# Mutating a minibinder against a cold-shock protein

The target is a cold-shock protein from Pseudomonadota.

Target sequence: MHTRVCVARGSRGRTHRIQHEVIKDMQYGTVKWFNDAKGFGFISPEDGSADVFVHFSAINAKGFRSLQEGQRVSYQLTQGPKGAQASEVTIAAEA

Starting minibinder: PPSAYSNSPAAVYAGIGLAEMLDILLFVRDGGIPLSIRRATVITFRPVLRYAYRNRGELSRLERRLLLRSMRALADIDRRVRAEERRLRQ

This is the structural model for those sequences.
Amino acid sequence: MHTRVCVARGSRGRTHRIQHEVIKDMQYGTVKWFNDAKGFGFISPEDGSADVFVHFSAINAKGFRSLQEGQRVSYQLTQGPKGAQASEVTIAAEA
Amino acid sequence: PPSAYSNSPAAVYAGIGLAEMLDILLFVRDGGIPLSIRRATVITFRPVLRYAYRNRGELSRLERRLLLRSMRALADIDRRVRAEERRLRQ
């Protein structure tokens, strides 16, 4: 069971009243490394936990799905049938 | 839809599959990749390969071959990372 249970989507999520499976964590991290040609890399979480593998298919961007070392990103951790999954990696405005 | 990334070995395995996993591992082994990234690769993919191995009965002969190649590639990466880390501690 995962303890990350919050989605920081403001009011657009509309899941506040439905808390039985609504808990989705919004996490932040910095892109540690990403290779455009191979489409994979790693994010260093801000909370100091283990590096998280990222595949280009998880990047929430139009067209070119790439990240750059040093970019701050947000991502969602949700409970899936195969365990916790991180998705919707988005470039964050911070720094 | 395939998982893009996760702390879960099963989600990574289901999301990228054995052929892509092998391609990534060979690139990391041979591609001049920074030490910290090679280490992150070992930490991430060792549990993924263990998961795949535990479920190897569901794999075709081709898939088992990809798995064994991936395990060998990861072992090579790990050996070289450990050796380099020891050298840097001198």

All structures and effects described here are computed predictions, not measurements, and real binding may differ.

## The contacts with Trp33, Phe42 and His55

The first trial places I37V in the baseline, the best design so far, and leaves predicted binding about where it was. Ile37, in the binder's second helix, rests against the target's Lys32, Trp33 and Phe42. Valine, one carbon smaller, loses the lysine as the pose shifts but keeps both aromatic partners, which may be the ones that matter. The baseline retains isoleucine.

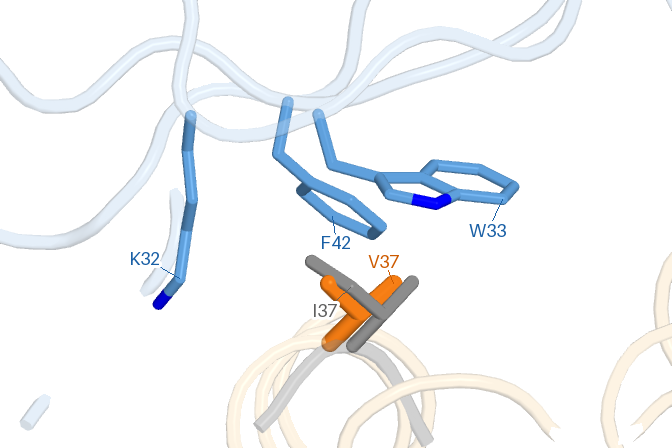
The I37V mutation beside the target's Lys32, Trp33 and Phe42, with the old side chain in gray, the new one in orange and target residues in blue. In every panel, a dashed line is a polar contact in that particular model; the description keeps to bonds found in a majority of the models.

E20V renders the binder far less potent at binding the target, as predicted. Glu20, in the first helix, lies against the target's His55 and hydrogen-bonds to it. Valine's side chain cannot form such a bond, a plausible reason why the variant has no reliable placement on the target.

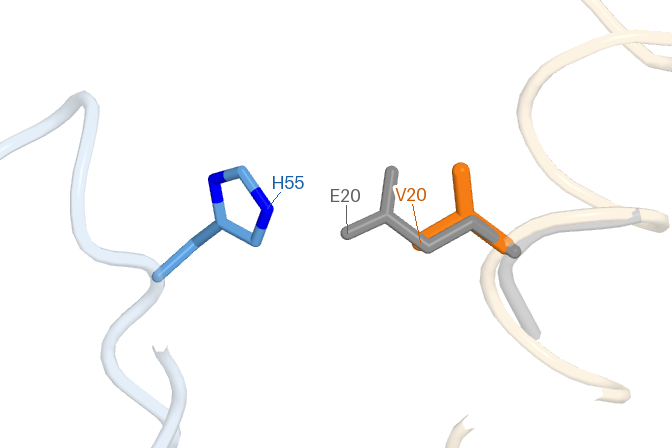
E20V near the target's His55, overlaid on the baseline pose.

The modelled interaction between the target and the A4V, E20L variant suffers greatly, and no dependable complex emerges. The binder's Ala4 sits in a loop with no lasting target contact. Leucine at position 20 is closer to glutamate in size than valine is, yet it too lacks a hydrogen-bonding group. This again points to the bond with the target's His55, though A4V may contribute.

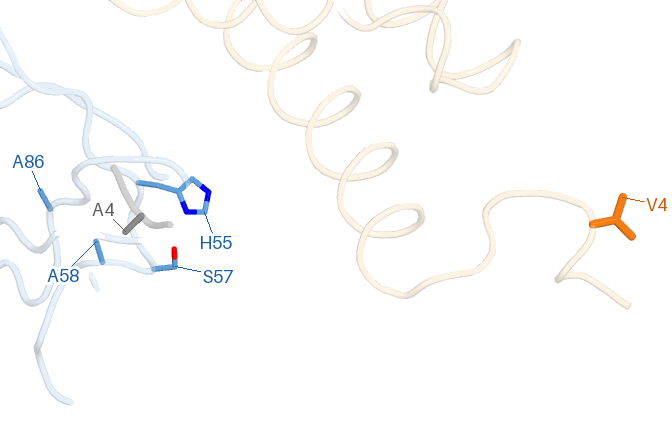
A4V with the target's His55, Ser57, Ala58 and Ala86, overlaid on the baseline pose.

Under I37A, predicted binding is much worse, and the binder's position becomes uncertain. Alanine offers only a methyl group where isoleucine meets the target's Lys32, Trp33 and Phe42. Since valine is tolerated, this site seems to need enough hydrophobic bulk to reach the rings.

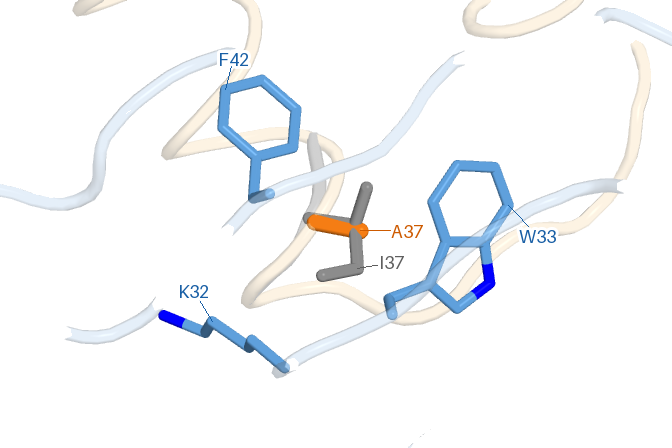
I37A with the target's Lys32, Trp33 and Phe42, overlaid on the baseline pose.

## In and around the aromatic patch

Put simply, N7W with T41Y is expected to make this binder stick far less tightly. The binder's Asn7, in a loop, only grazes the target's Val52 and Ala84, while Thr41 in the second helix just brushes the target's Phe42. No trustworthy pose is found with the large rings in place. They may crowd the interface, but their effects cannot be separated.

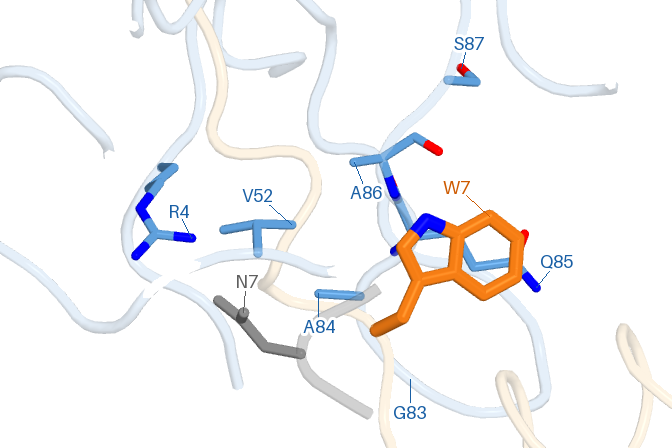
N7W amid target residues including Val52, Gly83, Ala84 and Gln85, overlaid on the baseline pose.

Placing I24V and S36I in the baseline shifts predicted binding sharply for the worse, leaving no clear docking arrangement. Ile24 in the first helix contacts the target's Phe40 and Phe53, and Ser36 in the second skims the target's Lys32. Valine may fall short of the rings, or isoleucine may be awkward at the serine's site.

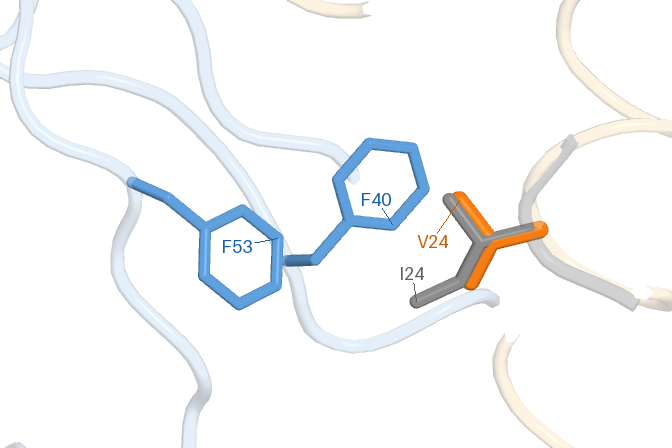
I24V with the target's Phe40 and Phe53, overlaid on the baseline pose.

A40M renders the binder less potent in the prediction. The binder's Ala40, in the second helix, sits against the target's Phe42. Methionine keeps that contact and also reaches the target's Asp51, while the pose shifts. A greasy chain gains little beside a carboxylate, and its bulk may push the helix from a closer fit. An added contact need not be a useful one.

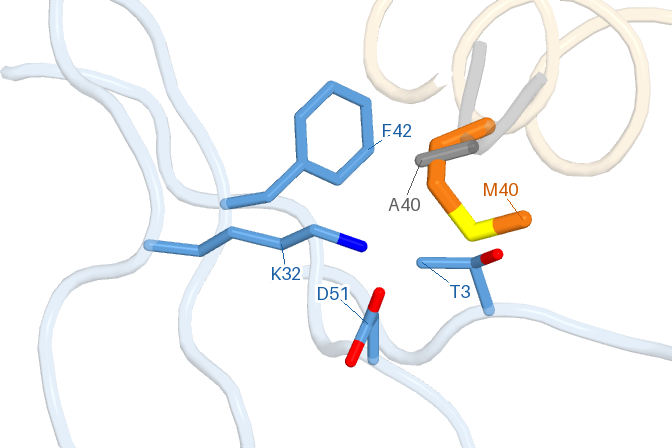
A40M with the target's Thr3, Lys32, Phe42 and Asp51.

The computed interaction between the target and the V28T variant suffers heavily, with no settled binding mode. Val28, in the binder's first helix, leans on the target's Phe40. Threonine has nearly the same shape but trades a methyl for a hydroxyl, so the likely cost is a polar group against a nonpolar ring.

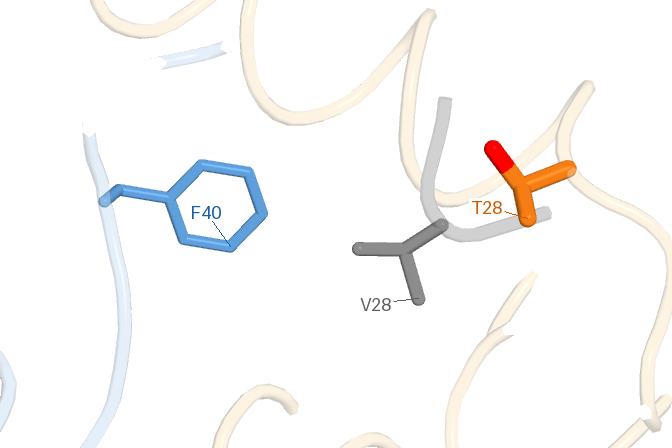
V28T with the target's Phe40, overlaid on the baseline pose.

Under I16K and S36T, predicted binding is far worse, and the variant cannot be placed with confidence. The binder's loop residue Ile16 nestles against the target's Phe53 and His55, whereas Ser36 only edges up to the target's Lys32. A charge in that hydrophobic contact is the more obvious suspect. However, both variants that put a branched side chain at position 36 fare badly, and neither tests it alone.

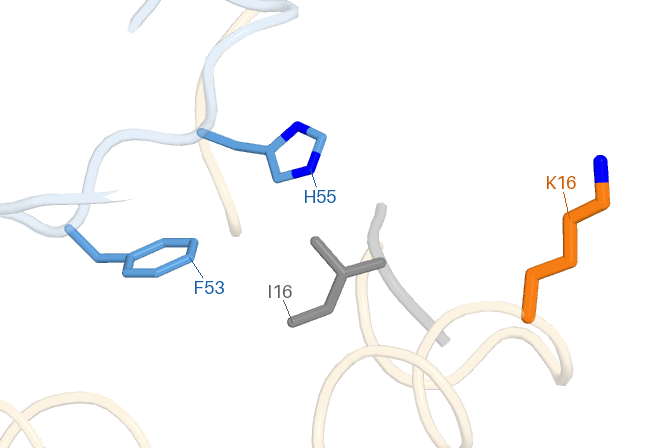
I16K with the target's Phe53 and His55, overlaid on the baseline pose.

P34I is predicted to make this binder stick much less tightly, with no convincing complex. Pro34, in the loop before the second helix, lies against the target's Trp33. Isoleucine is also hydrophobic, so what goes missing may be proline's ring shape or its restraint on the backbone.

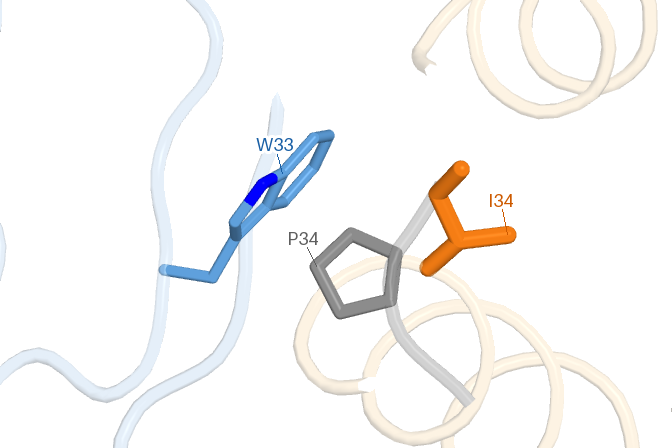
P34I with the target's Trp33, overlaid on the baseline pose.

## The loops that flank the patch

V48F and R87A, when placed in the baseline, shift predicted binding strongly in its favor. Val48 in the binder's second helix has no persistent target contact, but phenylalanine reaches the target's Lys82, whose long hydrocarbon stem suits an aromatic ring. Position 87, in the third helix, makes no stable contact as either arginine or alanine.

The pose also shifts: the binder's Tyr5 gains the target's Thr78, Gly80 and Gln85, while the binder's Phe27 leaves the target's Trp33. The new ring offers the more direct explanation, but neither mutation is tested alone. Both enter the baseline.

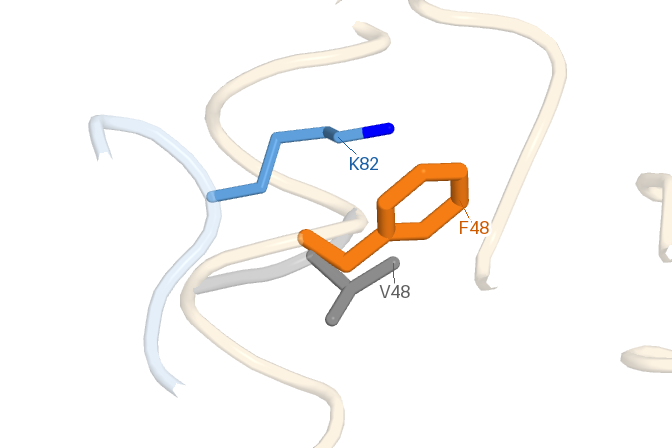
V48F with the target's Lys82, the old binder overlaid on the new pose.

P2H renders the binder neither more nor less potent in the prediction. Pro2, in the binder's opening loop, makes only glancing contact with the target's Ser57, and histidine finds no regular partner. This position appears to contribute little, and the baseline keeps proline.

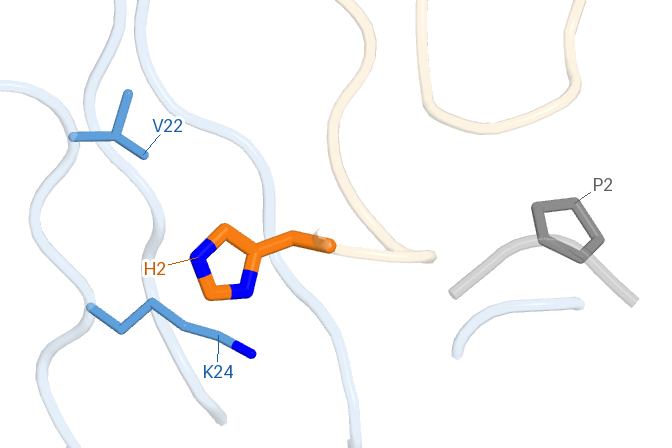
P2H with the target's Val22 and Lys24, the old binder overlaid on the new pose.

The predicted interaction between the target and the F27M, F45N variant suffers severely, and its geometry is unresolved. Phe27 in the first helix spans the target's Asn35, Lys38 and Phe40, while Phe45 in the second meets the target's Phe53. Flexible methionine and small, polar asparagine both give up a broad, flat surface, and either loss could be responsible.

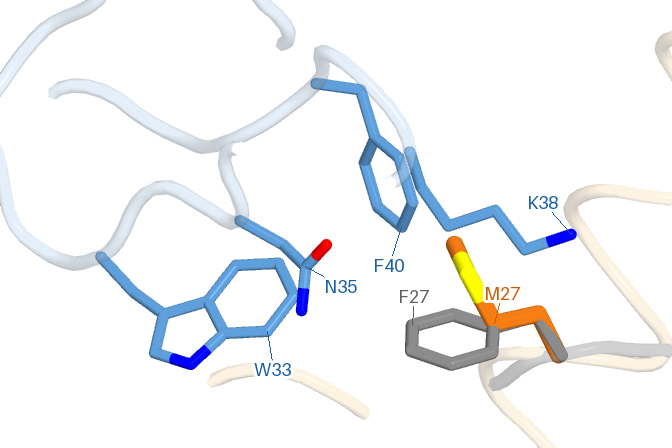
F27M with the target's Trp33, Asn35, Lys38 and Phe40, overlaid on the baseline pose.

Under D23W and I24S, modelled binding is much worse, with no credible pose. In the first helix, Asp23 forms a salt bridge with the target's Lys38, and Ile24 presses against the target's Phe40. Tryptophan removes the negative charge and serine removes the hydrophobic bulk, so the trial cannot show which matters more.

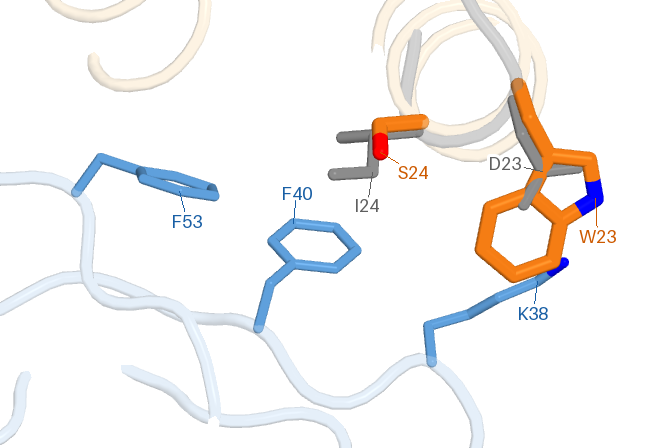
D23W and I24S with the target's Lys38, Phe40 and Phe53, overlaid on the baseline pose.

## The helices and the surface around Phe53

Put simply, T44N is expected to make this binder stick more tightly. Thr44, in the second helix, touches the target's Phe42 and Phe53. Asparagine preserves those contacts, adds the target's Val52, and hydrogen-bonds to the backbone of the target's Asp51 and Phe53. Its amide can both donate and accept hydrogen bonds, which probably suits the exposed strand edge here. T44N joins the baseline.

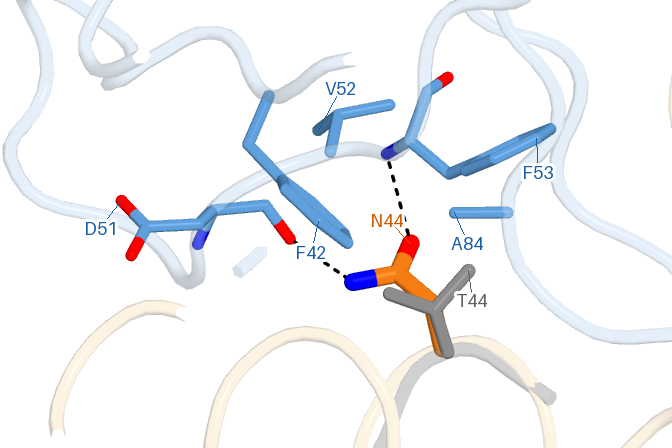
T44N with the target's Phe42, Asp51, Val52, Phe53 and Ala84.

E58Q, when placed in the baseline, leaves predicted binding essentially where it was. Neither glutamate nor glutamine at this second-helix position keeps in contact with the target, so removing the charge seems to matter little. The mutation is not kept.

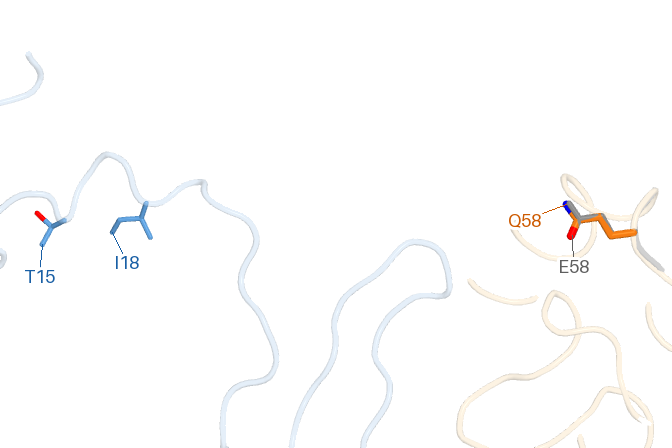
E58Q with the target's Thr15 and Ile18.

I33L with P47T renders the binder about as potent as before in the prediction. Leucine, like isoleucine, contacts the target's Trp33 from the binder's loop. Pro47 in the second helix lightly brushes the target's Pro81, Lys82 and Gly83, whereas threonine sits more firmly against Lys82 and Gly83. The binder's Tyr13 also gains the target's Lys82. These added contacts bring no clear net gain, and the baseline stands.

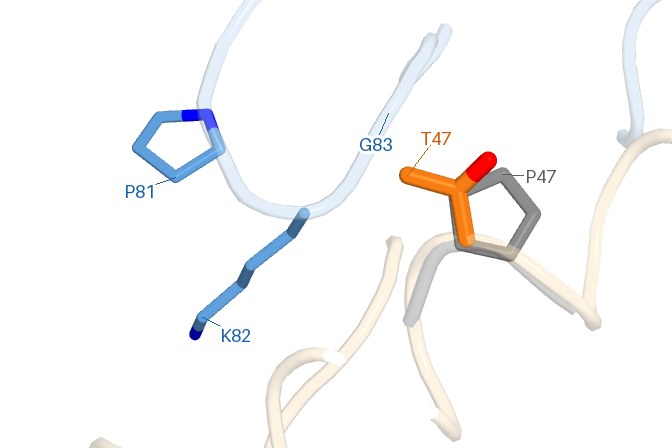
P47T with the target's Pro81, Lys82 and Gly83.

The computed interaction between the target and the I24M variant is largely unaffected. Methionine covers the target's Phe40 and Phe53 just as isoleucine does. The smaller valine and serine both appear in variants that fare badly, which suggests a need for a sizeable hydrophobic side chain, although each comes with another mutation. The baseline keeps Ile24.

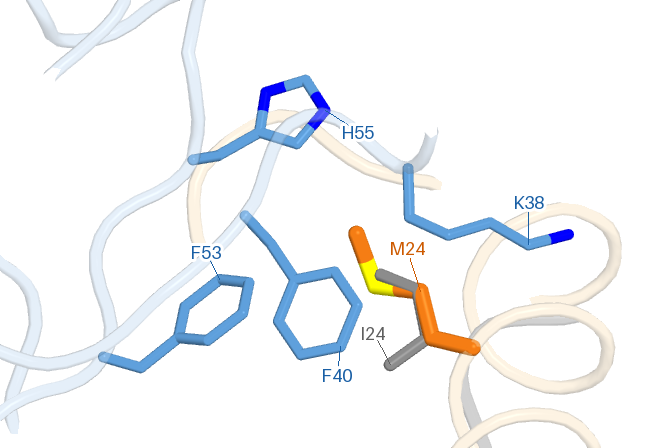
I24M with the target's Lys38, Phe40, Phe53 and His55.

## The interface as a whole

The best design carries T44N, V48F and R87A. It has a confidently modelled interface and is predicted to bind far better than the starting minibinder.

Final sequence: PPSAYSNSPAAVYAGIGLAEMLDILLFVRDGGIPLSIRRATVINFRPFLRYAYRNRGELSRLERRLLLRSMRALADIDRRVRAEERALRQ

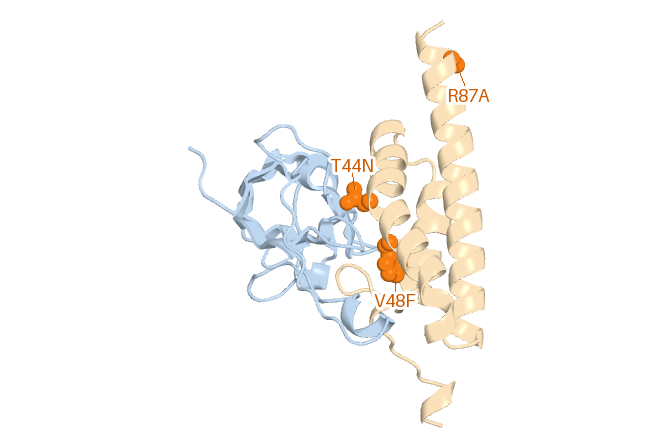
The final complex, with the target in pale blue, the binder in pale orange and the side chains that differ from the start as orange spheres.

The predictions favor a binder that covers the target's Trp33, Phe40, Phe42 and Phe53 with well-fitted hydrophobic side chains. On the binder, that means isoleucine or valine at 37, isoleucine or methionine at 24, valine at 28 and a small alanine at 40. Pro34 is worth preserving, though it is not among the final design's main contacts. Ile16, Phe27 and Phe45 also appear important, on the weaker evidence of paired mutations.

Polar side chains are favored where they have a specific partner. The binder's Glu20 bonds to the target's His55, Asn44 to the backbone of the target's Asp51 and Phe53, and Asp23 pairs with the target's Lys38. Phenylalanine at binder position 48, introduced alongside R87A, extends the interface to the target's Lys82. In the final model, the binder's Pro9, Val12, Tyr13 and Ala14 add hydrogen bonds along the target's Lys82 to Gln85 stretch.

The predictions disfavor a hydrophobic replacement for the binder's Glu20, a hydroxyl at 28, alanine at 37, methionine at 40 and the combination of large rings at 7 and 41. They favor keeping the nonpolar contacts intact and adding polar groups where the target offers a hydrogen bond.